The target is a DUF2795 domain-containing protein from Actinoplanes.

Target sequence: MNFGDMSFHGGIQNFGGQNTNTQNNYAAPGDQVRGLLTAIRDEHPDPSYADREIAAIRGEIADGTPEARGHVQSRLRQLAASAGSTRTVVEAAAAIGAIVAGHWPL

Starting nanobody, numbered sequentially along the chain: QVQLQESGGGLVQAGGSLRLSCKASGIPVYAFSMTWYRQAPGKERELVALINLLGKTETVDSVKGRFTISRDNVQNTVYLEMNNLKPEDTAVYYCNAYRRRRGIDYWGQGTQVTVSS

A model of the two together, with the target as the first chain:
Amino acid sequence: MNFGDMSFHGGIQNFGGQNTNTQNNYAAPGDQVRGLLTAIRDEHPDPSYADREIAAIRGEIADGTPEARGHVQSRLRQLAASAGSTRTVVEAAAAIGAIVAGHWPL
Amino acid sequence: QVQLQESGGGLVQAGGSLRLSCKASGIPVYAFSMTWYRQAPGKERELVALINLLGKTETVDSVKGRFTISRDNVQNTVYLEMNNLKPEDTAVYYCNAYRRRRGIDYWGQGTQVTVSS
Repeated sequence: MNFGDMSFHGGIQNFGGQNTNTQNNYAAPGDQVRGLLTAIRDEHPDPSYADREIAAIRGEIADGTPEARGHVQSRLRQLAASAGSTRTVVEAAAAIGAIVAGHWPL
Repeated sequence: QVQLQESGGGLVQAGGSLRLSCKASGIPVYAFSMTWYRQAPGKERELVALINLLGKTETVDSVKGRFTISRDNVQNTVYLEMNNLKPEDTAVYYCNAYRRRRGIDYWGQGTQVTVSS
């Protein structure tokens, strides 16, 4: 699998100052991360563990500091490492990692 | 309330091209492994092309180099570009979104592609 081939369309369309409440059809980076976290929750072989890690990731995203970014990356690695043979979890974790690397804070 | 809606099928001469679309509502296409399948009369449904959550694509050998799957996350749509079409490509083409552990298996209604010789 080649992570450099990832397709990402979450273009920044938050124009007109912080008017984010009128553009809810568009695939912003935060929306993509939320959808990908749901994919992890749905497919992780340990649902209770995944729920706790996802809640922690959401908290780190809300914190938004450089340290929180590192914590998100570490938790994603742990989610992927615990995924067994579930490719969806590994793919989603990698996709989130790439988004967070390029778009922080979210 | 999840819907996958295929379009773009039709009748085309051999050697021609079509672009199929699968518009999704109720799910974000980037968070699923999205697959095109096809089913010819009297045959089992077969995988044609897949795009995974990383945007990596796979195609079956019989269509490699002729068909391209792609995804537009803003339009929430998956495409199948079909070039150099052959009569053996005649089939109903289906879009699929799948999650194994949750038993999620969404299908569209299909779009007919007919390639005349």

All structures and binding effects here are computed rather than measured.

Is predicted binding stronger or weaker with the nanobody mutations tyrosine 30 to asparagine and glycine 55 to phenylalanine?

Result: Much weaker. In the starting design, which remains the baseline, CDR1's Tyr30 packs against target Gln32 and Leu36 and hydrogen-bonds to the target's Asp31 backbone. CDR2's Gly55 has no stable contact. The variant cannot be placed reliably, and either mutation could be responsible.

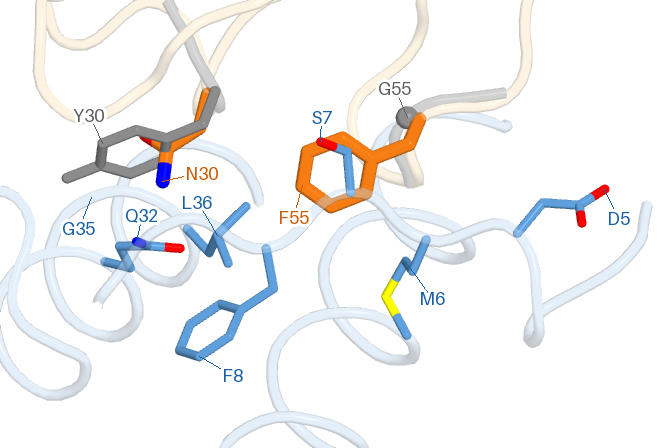
Tyrosine 30 to asparagine and glycine 55 to phenylalanine, with old side chains gray, new ones orange and target residues, including Gln32 and Leu36, blue. Only one of the repeated predictions is pictured each time, with dashes for its possible hydrogen bonds; the description keeps to bonds found in a majority of the models.

What is the expected binding outcome of arginine 102 to glutamine in CDR3?

Result: Probably unchanged binding, so the baseline stays. Glutamine gives up a salt bridge to target Asp42, but removes a like charge near target Arg41 and bonds through its backbone to target Glu43. These effects may cancel.

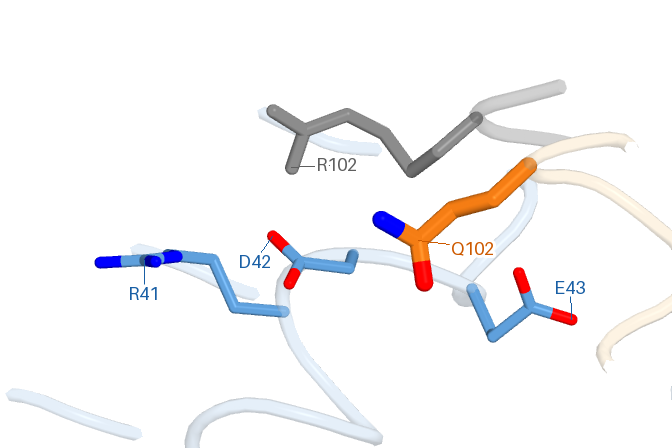
Arginine 102 to glutamine, with target Arg41, Asp42 and Glu43.

What happens to predicted binding in the tyrosine 30 to arginine variant?

Result: It likely drops sharply, and no dependable pose emerges. A flexible, charged side chain seems a poor substitute for an aromatic ring against the target's hydrophobic Leu36.

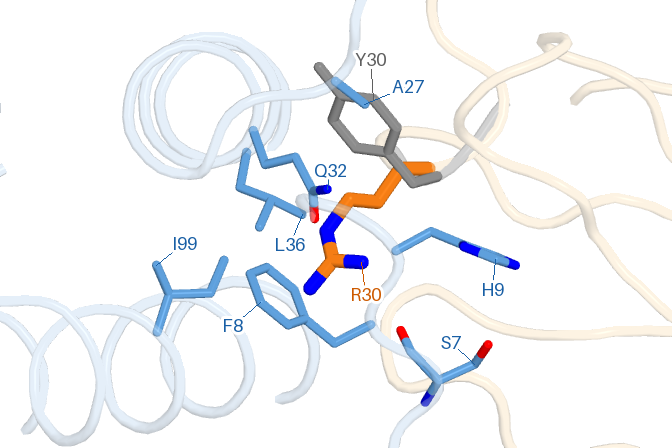
Tyrosine 30 to arginine, with target Ala27, Gln32 and Leu36.

How should tyrosine 30 to glycine plus leucine 53 to alanine rank against the baseline?

Result: Far below it in predicted binding, with no reliable pose. CDR2's Leu53 normally nestles among the target's helical residues Leu36, Thr88, Glu91 and Ala92. Shrinking both side chains probably strips away much of the nonpolar packing.

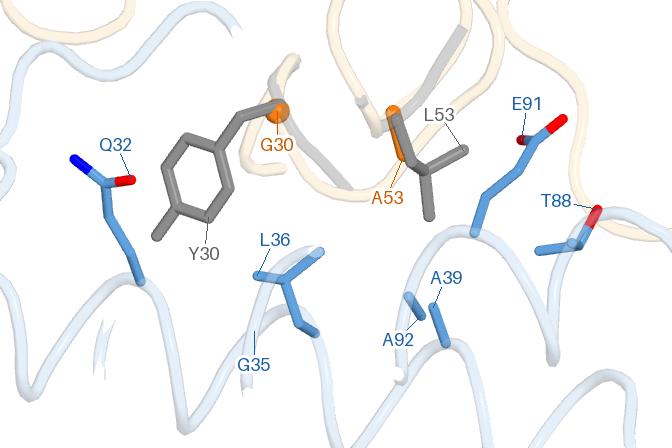
Tyrosine 30 to glycine and leucine 53 to alanine, with target Gln32, Leu36 and Thr88.

Is modelled binding stronger or weaker with arginine 100 to proline and arginine 102 to serine?

Result: Stronger, and this CDR3 variant becomes the baseline. Pro100 loses a backbone hydrogen bond to target Glu43. Ser102 trades the salt bridge with target Asp42 for hydrogen bonds to that residue's backbone and to target Glu43. The pose shifts, bringing framework Val74 against target Ala27. Proline may stiffen the loop while serine anchors it, but neither is tested alone.

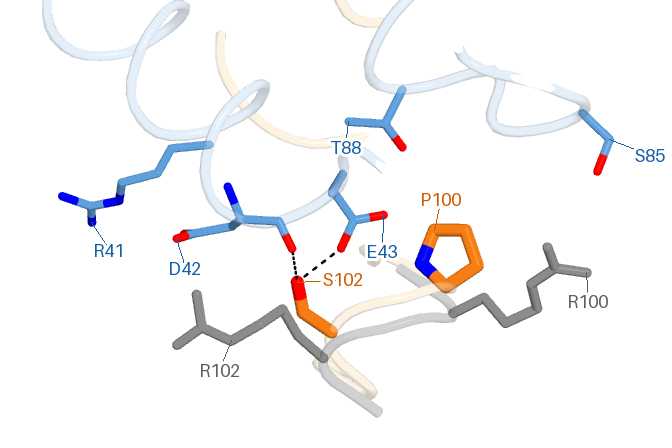
Arginine 100 to proline and arginine 102 to serine, with target Asp42, Glu43 and Thr88.

What binding outcome is expected from tyrosine 30 to phenylalanine, asparagine 52 to glycine and lysine 56 to serine?

Result: Probably greatly diminished binding. Phe30 keeps the ring packing but lacks a hydroxyl, and the bond to target Asp31 disappears. In CDR2, Gly52 gives up packing against target Glu91, while Ser56 only grazes the target. Their separate costs are unknown.

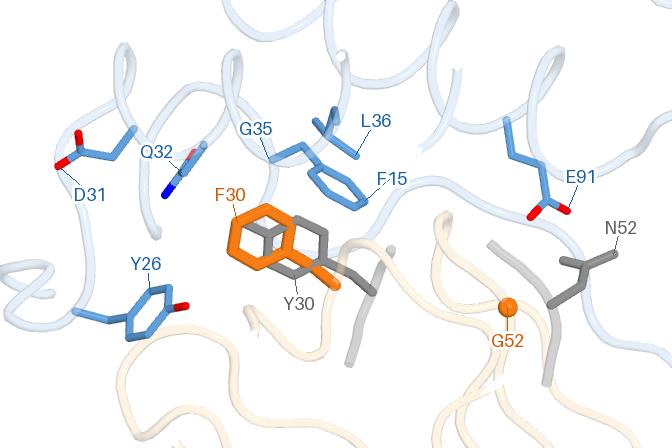
Tyrosine 30 to phenylalanine and asparagine 52 to glycine, with target Tyr26, Asp31 and Glu91.

What happens to predicted binding with glycine 26 to proline, tyrosine 30 to glutamate and leucine 53 to threonine?

Result: It likely falls steeply, leaving no trustworthy pose. CDR1's Gly26 only brushes target Tyr26, whereas nanobody Tyr30 and Leu53 both lean on target Leu36. Making those two more polar plausibly hurts, though proline could also distort the loop.

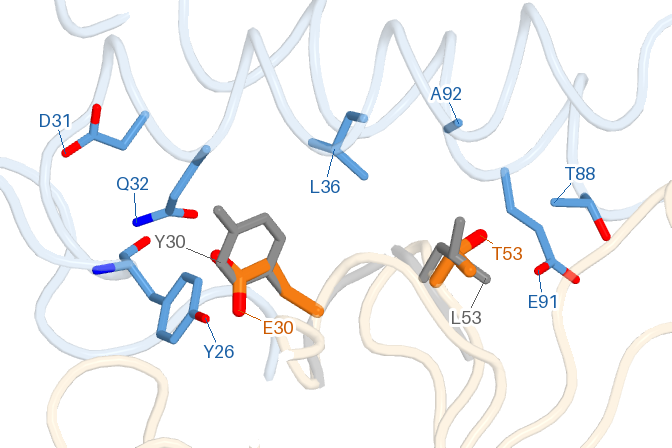
Tyrosine 30 to glutamate and leucine 53 to threonine, with target Gln32, Leu36 and Ala92.

Where should isoleucine 27 to lysine rank in predicted binding?

Result: Below the baseline. This CDR1 position loses its glancing contact with target Tyr26, and nanobody Val74 leaves target Ala27 as the pose shifts. The effect may be indirect, through the shape of the loop.

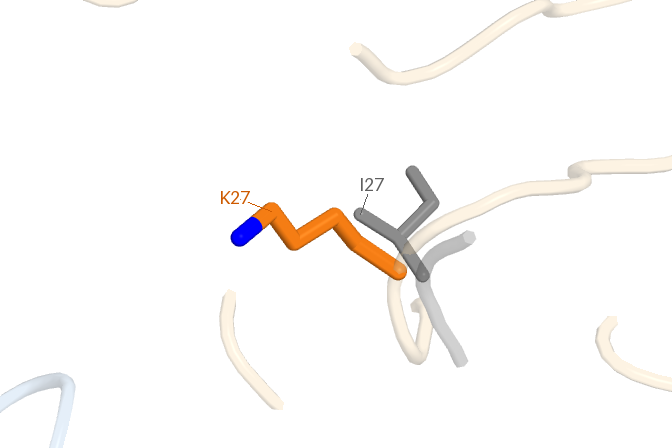
Isoleucine 27 to lysine, with no target residue close enough to be drawn.

Does leucine 53 to phenylalanine make predicted binding stronger or weaker?

Result: Much weaker. The ring meets target Ala39 instead of Leu36, the pose moves, and nanobody Ser102 loses its bond to the target's Asp42 backbone. Both side chains are hydrophobic, so size or shape probably matters here.

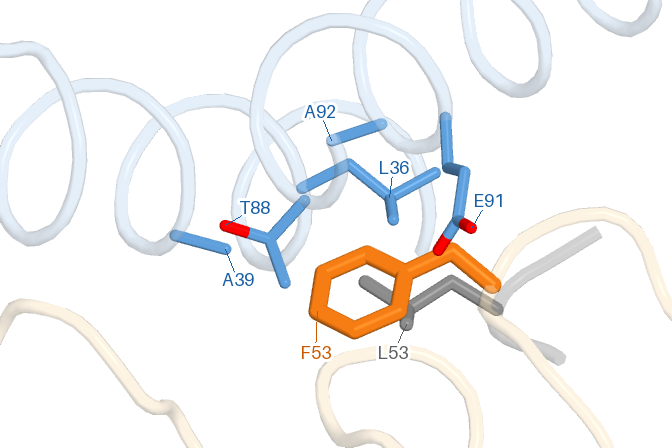
Leucine 53 to phenylalanine, with target Leu36, Ala39 and Thr88.

What is the expected outcome of leucine 53 to tyrosine, proline 100 to tyrosine and arginine 101 to lysine?

Result: Probably much poorer binding. Baseline Arg101 rests against target Glu43 and Pro45, while baseline Pro100 skims the surface. Two new rings may crowd the area around target Thr88, but there is no reliable pose to confirm it.

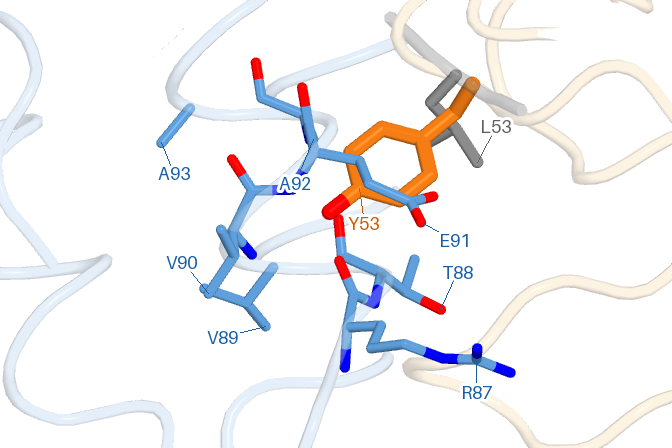
Leucine 53 to tyrosine, with target Thr88, Glu91 and Ala92.

What happens to modelled binding with leucine 54 to alanine in CDR2?

Result: It likely goes up, and the mutation joins the baseline. Leucine lies against target Ala94 and Ala95, whereas alanine meets target Glu91. Nanobody Asn73 gains a hydrogen bond to target Gln32 and nanobody Pro100 settles against target Thr88, although nanobody Leu53 leaves target Leu36. A smaller side chain may seat the loop more comfortably on the helix.

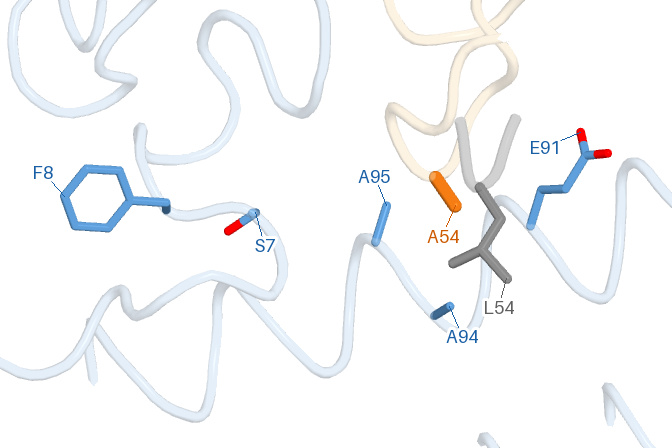
Leucine 54 to alanine, with target Glu91, Ala94 and Ala95.

How should glycine 55 to proline plus proline 100 to valine rank against the baseline?

Result: Far below it in predicted binding, without a credible pose. Nanobody Gly55 has no lasting contact but may permit a turn that proline forbids. Replacing nanobody Pro100 could also disturb its packing against target Thr88.

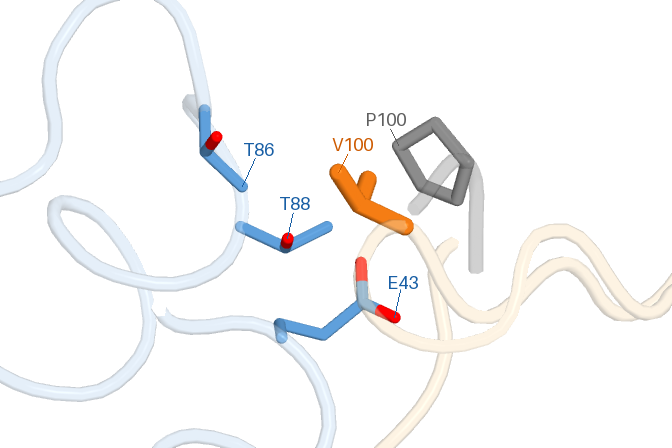
Proline 100 to valine, with target Glu43, Thr86 and Thr88.

Is predicted binding stronger or weaker with leucine 53 to tyrosine alone?

Result: Much weaker. Tyrosine keeps contact with target Thr88, Glu91 and Ala92 and adds target Leu36, so the contacts do not explain the loss. As with phenylalanine, the pose shifts, suggesting that a ring fits awkwardly.

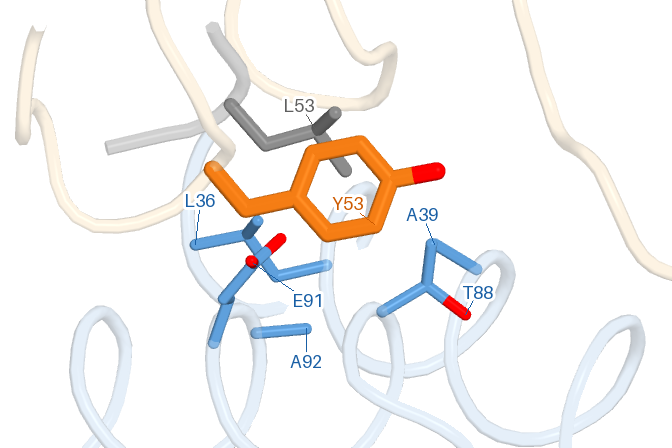
Leucine 53 to tyrosine, with target Leu36, Thr88 and Ala92.

What outcome is expected from phenylalanine 32 to tyrosine, asparagine 52 to glycine and lysine 56 to asparagine?

Result: Probably sharply reduced binding, with no dependable pose. The nanobody loses the Asn52 side chain that hydrogen-bonds to target Glu91. Its Phe32, in CDR1, and Lys56 have no stable target contacts, so the cause is uncertain.

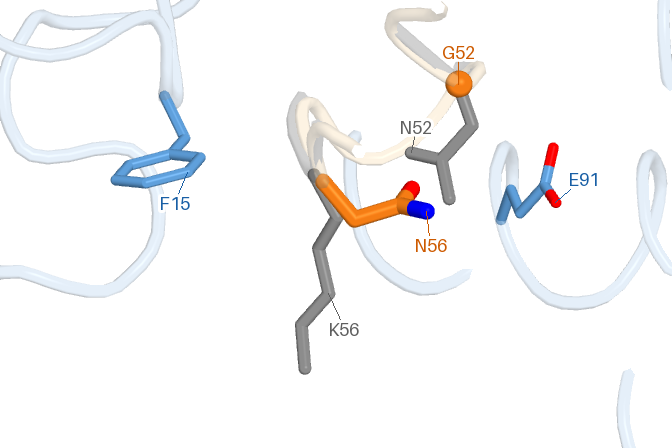
Asparagine 52 to glycine and lysine 56 to asparagine, with target Phe15 and Glu91.

What happens to predicted binding with asparagine 52 to glycine, lysine 56 to asparagine and tyrosine 98 to alanine?

Result: It likely rises, and all three enter the baseline. Nanobody Asn56 takes over hydrogen bonding and packing with target Glu91. In the shifted pose, nanobody Glu58 forms a salt bridge with target Arg87 and nanobody Leu53 regains target Leu36, while the contacts of nanobody Asn73 and Pro100 lapse. CDR3's position 98 has no stable contact before or after. The previous variant shares both CDR2 mutations, so the contrast points to positions 32 and 98, perhaps through loop support.

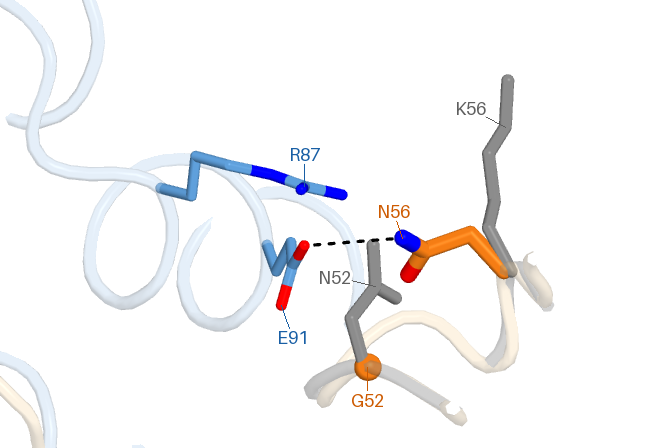
Asparagine 52 to glycine and lysine 56 to asparagine, with target Arg87 and Glu91.

Where should a variant with proline 28 to valine, alanine 54 to tyrosine and serine 102 to asparagine rank?

Result: Far below the baseline in predicted binding, and it cannot be placed confidently. Each mutation alters a contact: Pro28 with target Tyr26, Ala54 with target Glu91, and Ser102 with target Asp42 and Glu43. Bulk at position 54 is one plausible cause.

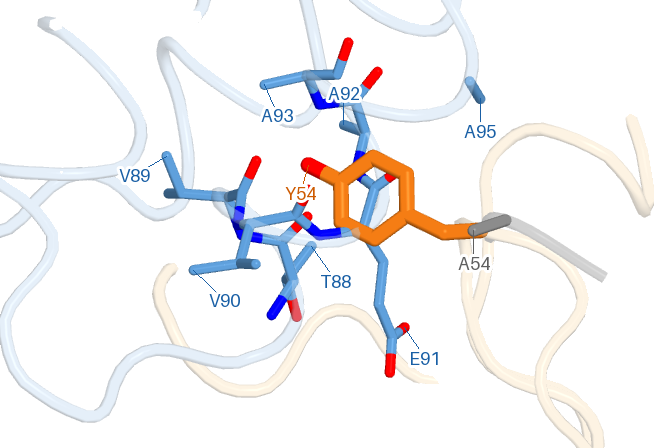
Alanine 54 to tyrosine, with target Glu91, Ala92 and Ala95.

What is the expected outcome of glycine 52 to arginine and glutamate 58 to threonine?

Result: Probably greatly diminished binding. Thr58 loses the salt bridge to target Arg87, and Arg52 brings a like charge beside that same residue. Arginine reaches target Glu91 but may displace nanobody Asn56, which loses its hold there.

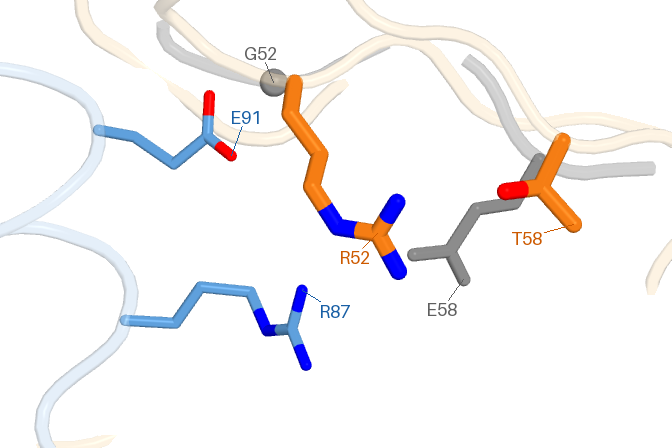
Glycine 52 to arginine and glutamate 58 to threonine, with target Arg87 and Glu91.

What happens to predicted binding with glycine 26 to aspartate, glycine 52 to lysine and asparagine 56 to aspartate?

Result: It likely drops steeply. Nanobody position 26 still only grazes target Tyr26. Lys52 meets target Glu91, but nanobody Ala54 and Asp56 do not, the aspartate perhaps being repelled. The salt bridge from nanobody Glu58 to target Arg87 also disappears.

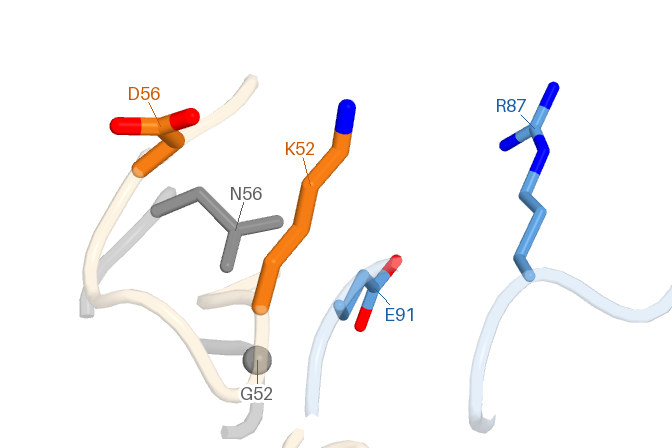
Glycine 52 to lysine and asparagine 56 to aspartate, with target Arg87 and Glu91.

The best design overall carries asparagine 52 to glycine, leucine 54 to alanine, lysine 56 to asparagine, tyrosine 98 to alanine, arginine 100 to proline and arginine 102 to serine. It is predicted to bind far better than the start, through a confidently modelled interface.

Final sequence: QVQLQESGGGLVQAGGSLRLSCKASGIPVYAFSMTWYRQAPGKERELVALIGLAGNTETVDSVKGRFTISRDNVQNTVYLEMNNLKPEDTAVYYCNAARPRSGIDYWGQGTQVTVSS

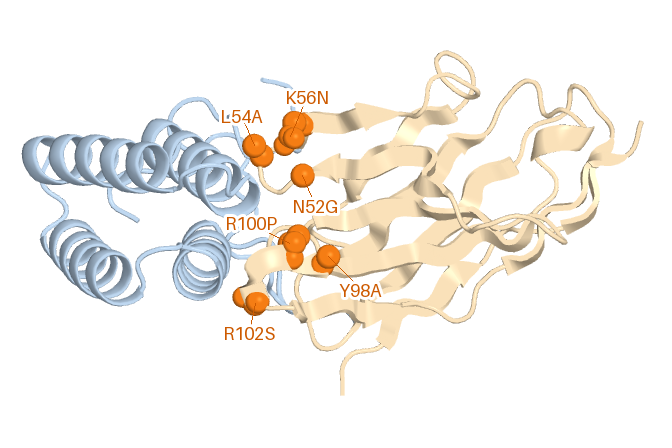
The final complex, with the target pale blue, the nanobody pale orange and the mutated side chains as orange spheres.

What does this target want from a binder?

The predictions favor tyrosine at nanobody position 30, packing against target Tyr26, Gln32 and Leu36 while hydrogen-bonding to the target backbone, and leucine at 53, fitted among target Leu36, Thr88, Glu91 and Ala92. Around target Glu91 they favor alanine at 54 and, in combination, glycine at 52, a neutral hydrogen-bonding asparagine at 56 and glutamate at 58 facing target Arg87. In CDR3, the favored loop has proline at 100 and holds target Asp42 and Glu43 through its Arg99, Arg101 and small, polar Ser102.

The predictions disfavor replacing the nanobody's Tyr30, placing rings at 53 or putting lysine at 27. Long positive side chains at 52, tyrosine at 54, proline at 55 and aspartate at 56 also look risky, though each appears only alongside other mutations.